# A minibinder for ferrous iron transport protein A

A loop phenylalanine, cradled between binder helices, is the landmark of this site on the target, ferrous iron transport protein A from Psychrobacter. All structures and binding outcomes described here come from computation, not from measurement.

Target sequence: MSITIIPSQNTTTDTSTFSDNKTTSSPVCSLLDFDKRQPAIIDEIVANSRFGEIDGAISQRLKDLGFLPNTLIHIVAKGLFGKPPYAVQLSTGAQFSLRADELIKIQCRAVT

Starting minibinder, 87 residues: SRKNRLIVEAVIIVLKRIRKKAKSKRDRRRVKRAIKRVKKLAKTMNVDDEDFQYDVQQTILDLLHKLGIKFLDFLALVKKQYKKLAN

Predicted structure:
């Protein structure tokens, strides 16, 4: 069960992301772009201009809740109403609802 | 929208079933409070509003964590109940 399956044989994920980067780590992308149940590691919380003046307060709230670098996280479900907010779970077991604009702020890499 | 109102109704029905099956008074009170909060949110906010949907979902997640119930299991029950209501 440890094999990462690419069900539609997506050629972009197999070659271009790995070939274009000289590092051995997974590329960093928004948590919004992760699949359900795919484990992710938080890299950093980035700014989102859609929040305007309150963006810094949003970032600090996320950090206070435990969204910190090197923390494991995954998407449990894509929402009770079928769209964001998503339900996410930190490695501590704590679960949170995150809006799409909040998910964008959480930059992650896949677990290798 | 009609869909979102039926989802909220399904959520409440499933919560009532969980309350009935709860073995402890503490857990029954926890579920009762969550039902009350969902109903209050539905009365005071628009069910299509992202903030409403956020508040309901977080209420459910917090409750299910305390009860040891997986969110995906709860979601499956809600989807089943929604189909019954929508027909």
């Amino acid at each position: 069960m440890s094999i990462t399956i690419i069900p539609s044989q997506n050629t972009t994920t197999d070659t271009s992301t790995f070939s274009d980067n000289k590092t051995t780590s997974s590329p960093v992308c928004s948590l919004l772009d992760f699949d359900k149940r795919q484990p992710a590691i938080i890299d950093e919380i980035v700014a989102n201009s859609r929040f305007g003046e309150i963006d810094g307060a949003i970032s600090q709230r996320l950090k206070d809740l435990g969204f910190l670098p090197n923390t494991l996280i995954h998407i449990v479900a894509k929402g009770l109403f079928g769209k964001p907010p998503y339900a996410v779970q930190l490695s501590t077991g704590a679960q949170f609802s995150l809006r799409a604009d909040e998910l964008i702020k959480i930059q992650c890499r896949a677990v290798t | 929208s009609r869909k979102n109102r039926l989802i909220v109704e399904a959520v409440i029905i499933v919560l009532k079933r969980i309350r009935k099956k709860a073995k402890s008074k503490r857990d029954r009170r926890r579920v009762k409070r969550a039902i009350k909060r969902v109903k209050k949110l539905a009365k005071t906010m628009n069910v299509d509003d992202e903030d409403f949907q956020y508040d309901v979902q977080q209420t459910i997640l917090d409750l299910l964590h305390k009860l040891g119930i997986k969110f995906l299991d709860f979601l499956a029950l809600v989807k089943k109940q929604y189909k019954k209501l929508a027909n």

The phenylalanine is target F81, held by binder helices 1 and 3. Helix 3 also runs past target P85, S97 and R99, while helix 4 covers target V76, A77, L80 and A87. All mutations are in the binder. Each variant is made from and compared with the reference, the best design so far, which is initially the starting sequence.

## 1. Q58I and F71Y

Binder Q58, in helix 3, hydrogen-bonds to the side chain and backbone of target S97, and F71, in helix 4, rests on target V76, A77, L80 and A87. The pair of mutations is predicted to be deleterious. I58 has no lasting contact, and Y71 keeps only A87. Either the lost hydrogen bonds or a hydroxyl on a nonpolar patch could be responsible.

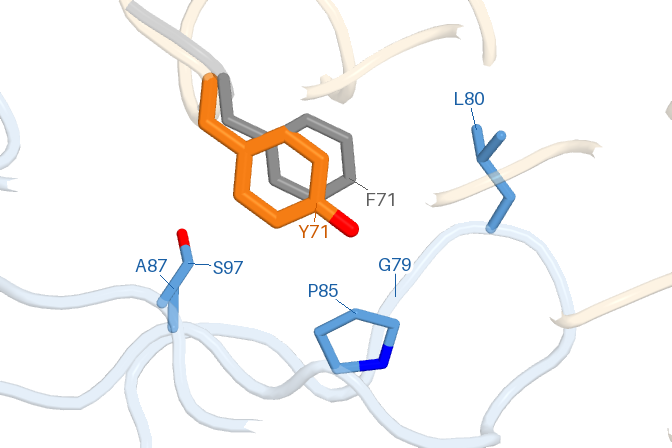
F71Y near target L80, P85 and A87, with the old binder overlaid on the new pose, the old side chain gray, the new one orange and target residues blue. Dashes in these pictures mark polar contacts in a single prediction; the text counts only contacts that most of the models share.

## 2. F52I and Q58F

In helix 3, F52 leans against target F81, while Q58 bonds to target S97. This variant is predicted to be strongly deleterious. I52 loses its hold, F58 only grazes target R99, and the binder shifts, breaking its D51 salt bridge to R99 and bringing its K79 near the like-charged target K36. Removing both aromatic and polar anchors probably unsettles the pose.

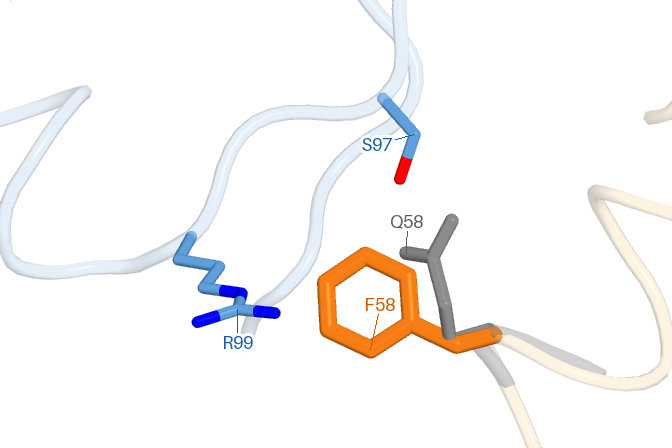
Q58F with target S97 and R99, the old binder superimposed on the new pose.

## 3. Q57K

Binder Q57, in helix 3, touches target L80 and hydrogen-bonds to target S97 and the L80 and P85 backbone. Lysine here is predicted to be deleterious. It merely rests against P85, and the pose moves: binder E50 pairs with target K83, while binder D51 and Y54 leave target R99. Lysine cannot accept hydrogen bonds and seems to offer too little in exchange for the amide's network.

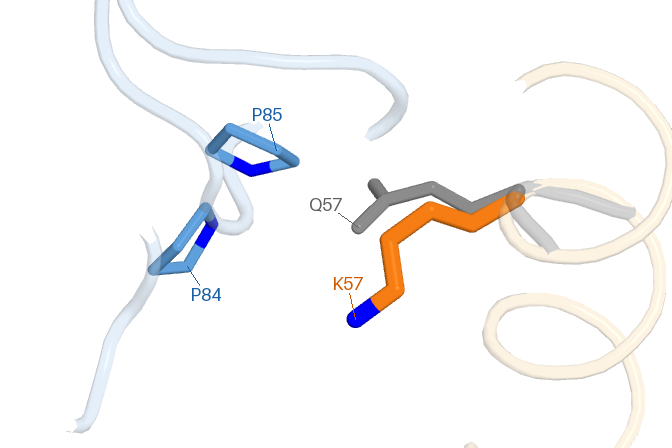
Q57K beside target P84 and P85, the old binder overlaid on the new pose.

## 4. I7V and L72E

I7, in helix 1, contacts target F81, and L72, in helix 4, contacts target V76. Together the mutations are predicted to be beneficial, and both enter the reference. V7 touches target L80 as well as F81, whereas E72 only brushes V76. Valine may fit the loop better, or glutamate may suit the interface edge, but the contacts do not settle which matters.

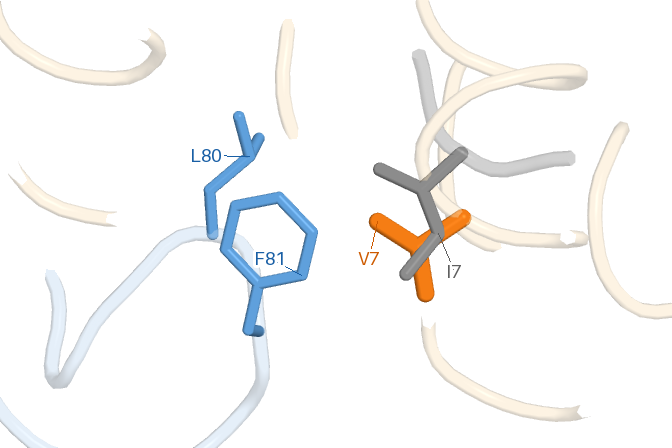
I7V next to target L80 and F81.

## 5. F52T and Q53E

These helix 3 neighbours both lie against target F81. Changing them is predicted to be deleterious. E53 keeps that contact and adds a salt bridge to target K83, but T52 has no stable partner. As with isoleucine in variant 2, a smaller residue at 52 gives up F81, and the new charge pair apparently fails to compensate.

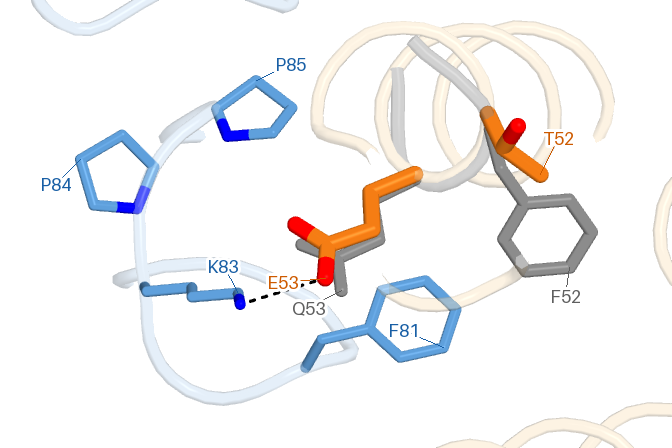
Q53E and F52T near target F81, K83 and P85, the old binder superimposed on the new pose.

## 6. Y54V

The ring of Y54, in helix 3, lies across target P85, S97 and R99. Valine is predicted to be strongly beneficial, and it joins V7 and E72 in the reference.

V54 retains P85 and R99 and forms a backbone hydrogen bond with S97. Binder Q53 gains contact with P85, and binder Q57 with target L80 and S97, although binder V56 leaves target F81 and binder Q58 loses its bond to the S97 side chain. The compact valine probably lets helix 3 settle more snugly against the target strand.

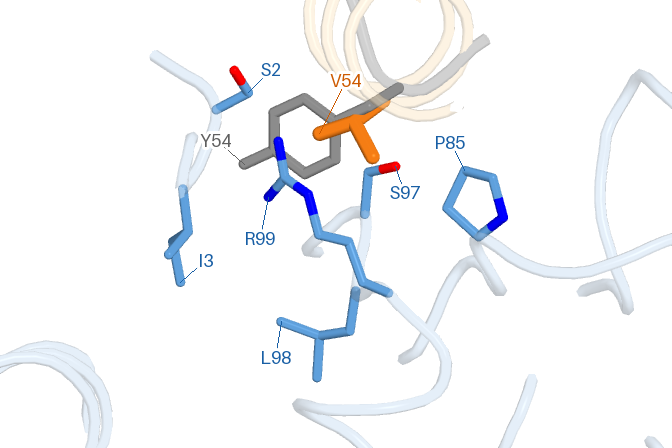
Y54V among target P85, S97, L98 and R99.

## 7. V7I and V54Y

Both mutations restore starting residues: V7 touches target F81, and V54 engages target P85, S97 and R99. The reversion is predicted to be strongly deleterious. I7 still meets F81, but Y54 lacks the backbone bond to S97, and binder Q57 loses one to target Y86. Given variant 6, the bulky tyrosine is the likelier cause.

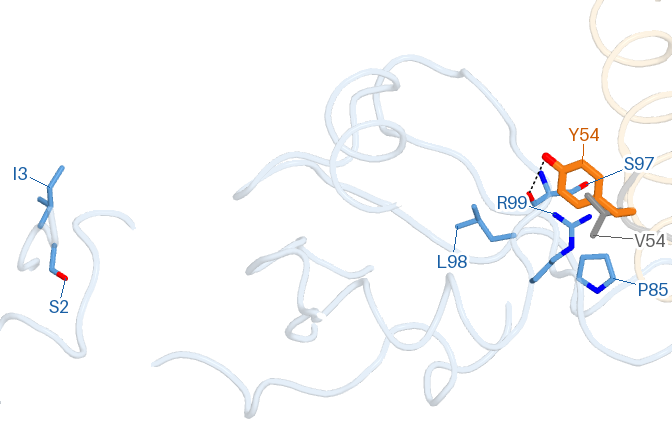
V54Y with target P85, S97, L98 and R99.

## 8. E50D and L61V

Along helix 3, E50 lies against target R99, and L61 covers target strand residues A87, Q95, F96 and S97. Shortening both is predicted to be highly deleterious. D50 turns to a salt bridge with target K83, and V61 reaches only Q95. Lost coverage of the strands is a plausible cause, though neither mutation is tested alone.

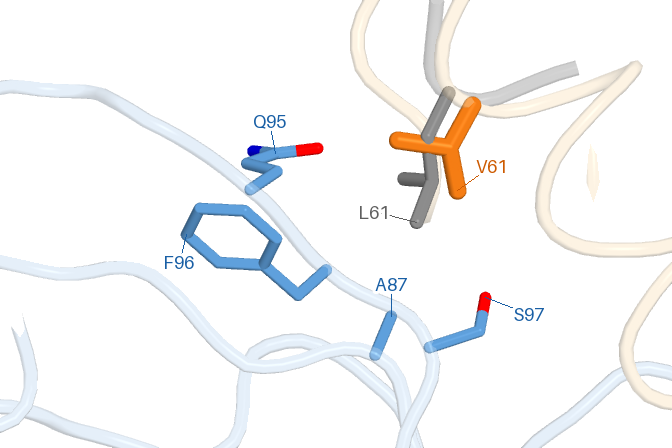
L61V facing target A87, Q95, F96 and S97.

## 9. K79R

Binder K79, in helix 4, has no persistent contact with the target. Arginine is predicted to be neutral, so the reference keeps lysine. R79 hydrogen-bonds to the backbone of target G79 and L80, but these bonds may do little more than replace ones to water.

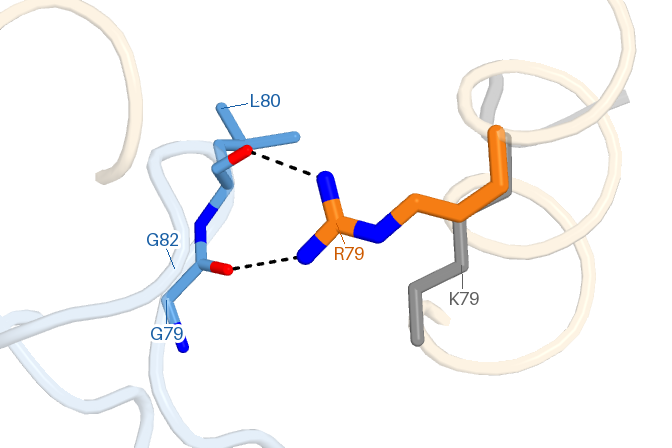
K79R beside target G79, L80 and G82.

## 10. Q57Y

In the current reference, Q57 hydrogen-bonds to target S97 and to the backbone of target L80, P85 and Y86, while nestling against L80 and S97. Tyrosine is predicted to be strongly deleterious. Y57 touches target G79 and P85 and bonds to the target A87 backbone, seemingly a poor trade for glutamine's network.

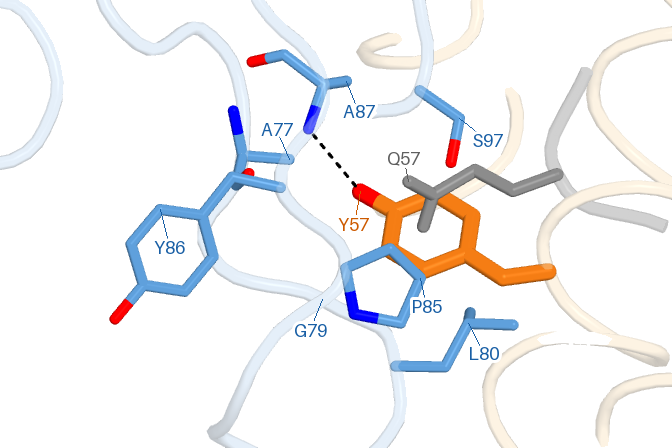
Q57Y amid target G79, L80, P85, Y86, A87 and S97.

## 11. Q57E and E72W

Q57 ties the target loop to S97, and E72 now contacts target V76 and forms a salt bridge with target R37. The combination is predicted to be strongly deleterious. E57 still bonds to target L80 and S97 and adds A87, but loses P85 and Y86. W72 touches target K36 in place of its former partners. Charged glutamate cannot donate hydrogen bonds as glutamine does, which may matter, as may the lost salt bridge.

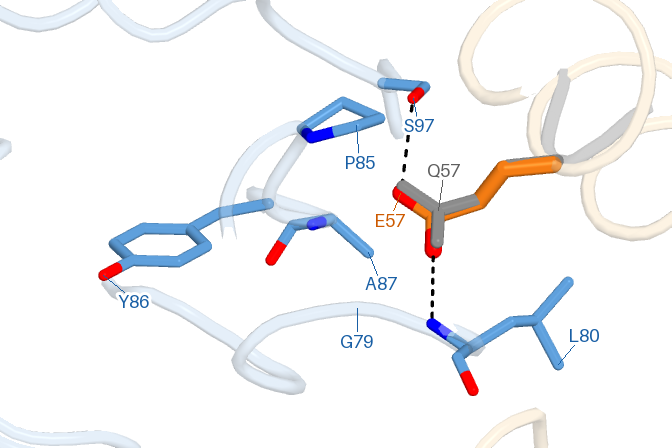
Q57E with target L80, P85, Y86, A87 and S97.

## 12. Q57W

Tryptophan replaces the glutamine that bonds to target L80, P85, Y86 and S97. The exchange is predicted to be neutral and is not carried forward. W57 rests on L80 without those bonds. Target F81 trades binder N4, V8 and F52 for binder K3 and Y82. The large ring and this repacking may offset the missing polar network.

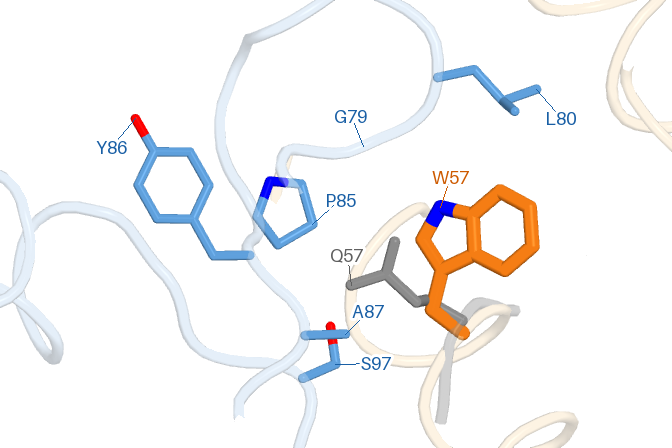
Q57W near target L80, P85, Y86 and S97.

## 13. E50R and D51N

Both acidic helix 3 residues meet target R99, E50 by resting against it and D51 through a salt bridge. Replacing them is predicted to be highly deleterious. N51 keeps a hydrogen bond to R99, and R50 just skims target D101. The likely cost is the loss of negative charge facing the target's arginine, perhaps worsened by the added positive charge.

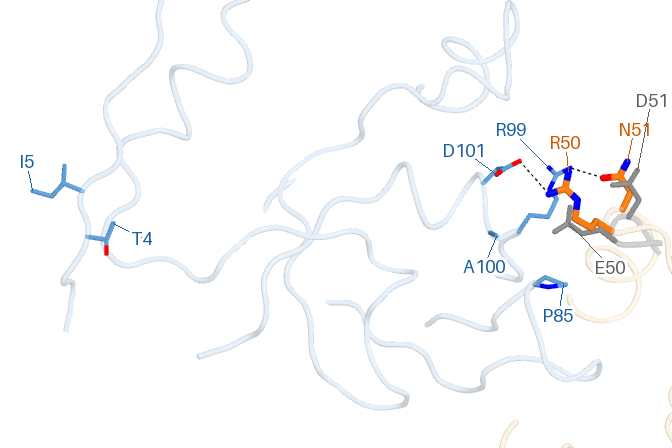
E50R and D51N near target P85, R99, A100 and D101.

## 14. Q57S

The side chain of Q57 spans from the target L80 backbone to target S97. Serine is predicted to be deleterious. It makes only glancing contact with target L80, F81, P85 and S97. Although polar, it is probably too short to rebuild the bonds and too small to compensate through packing.

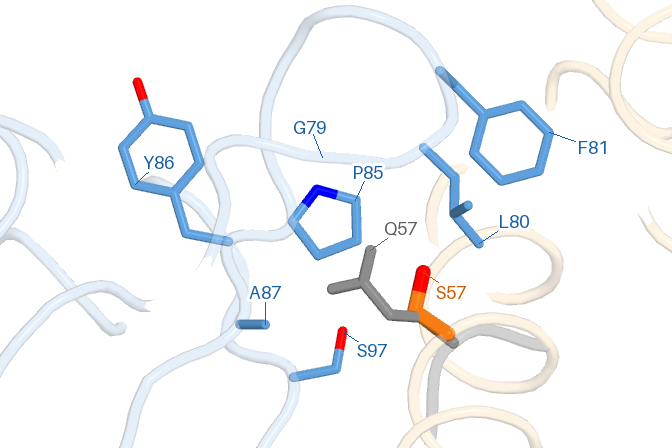
Q57S with target L80, F81, P85 and S97.

## 15. Q58F

In the reference, Q58 hydrogen-bonds to the backbone of target Q95 and S97 and lies against S97. On its own, phenylalanine is predicted to be strongly deleterious. F58 leaves the strand and touches target I6. Together with variants 1 and 2, this suggests that the strand backbone needs a polar partner here.

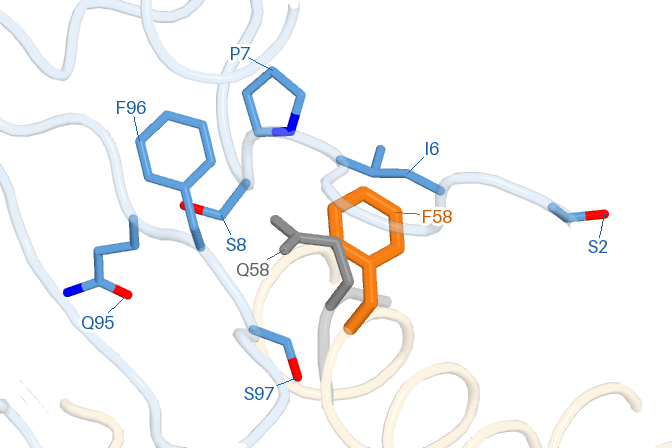
Q58F near target I6, Q95, F96 and S97.

## 16. V54I and D62W

V54 fits against target P85 and R99 and has a backbone bond with target S97, while D62, also in helix 3, has no regular target partner. This variant is predicted to be strongly deleterious. I54 touches the same residues but loses the bond, binder Q57 loses its bond to target Y86, and W62 remains unengaged. The resemblance to Y54 suggests that even an extra methyl group crowds this spot, though W62 may contribute.

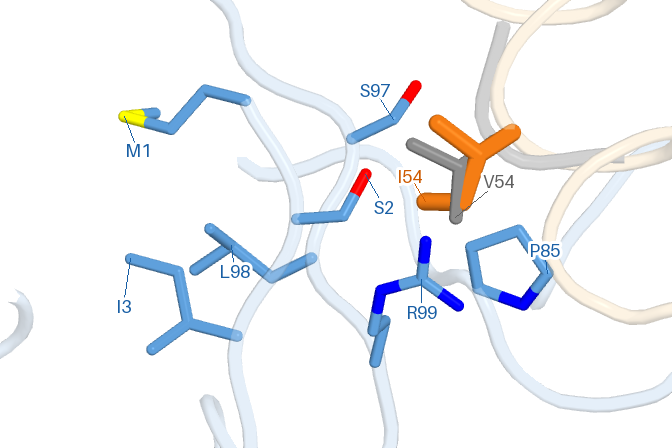
V54I among target P85, S97, L98 and R99.

## The final design

The best design is variant 6, which carries I7V, Y54V and L72E. Together these are predicted to be strongly beneficial relative to the start, and the interface is modelled with confidence.

Final sequence: SRKNRLVVEAVIIVLKRIRKKAKSKRDRRRVKRAIKRVKKLAKTMNVDDEDFQVDVQQTILDLLHKLGIKFEDFLALVKKQYKKLAN

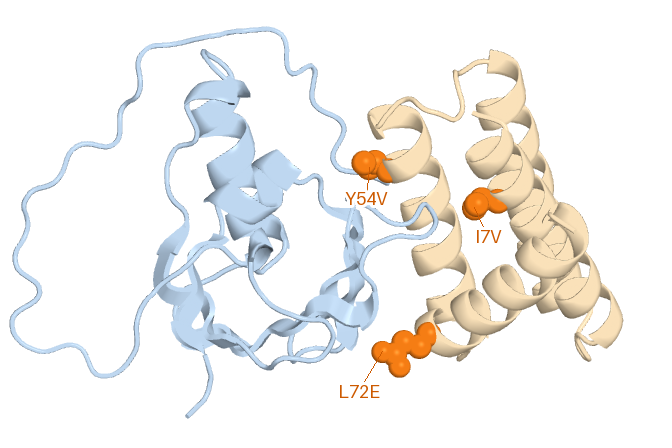
The final complex, with the target pale blue, the binder pale orange and side chains that differ from the start as orange spheres.

## What this target wants

The predictions favor a helix seated closely against target P85 and the strand around S97. That calls for compact valine at binder position 54, glutamines at 57 and 58 to bond with the target backbone, and probably leucine at 61 to span the strands. Tryptophan is tolerated at 57 but brings no gain.

Around this core, they favor nonpolar cover for target L80 and F81 from binder V7, V8, V11, F52, F71 and L75. Acidic residues appear to suit binder positions 50 and 51, facing target R99, and possibly 72, facing target R37.

They disfavor larger residues at 54, hydrophobic ones at 58, and lysine, tyrosine or serine at 57. Paired mutations also caution against shrinking 52 or 61, and against giving up established packing for a new salt bridge to target K83.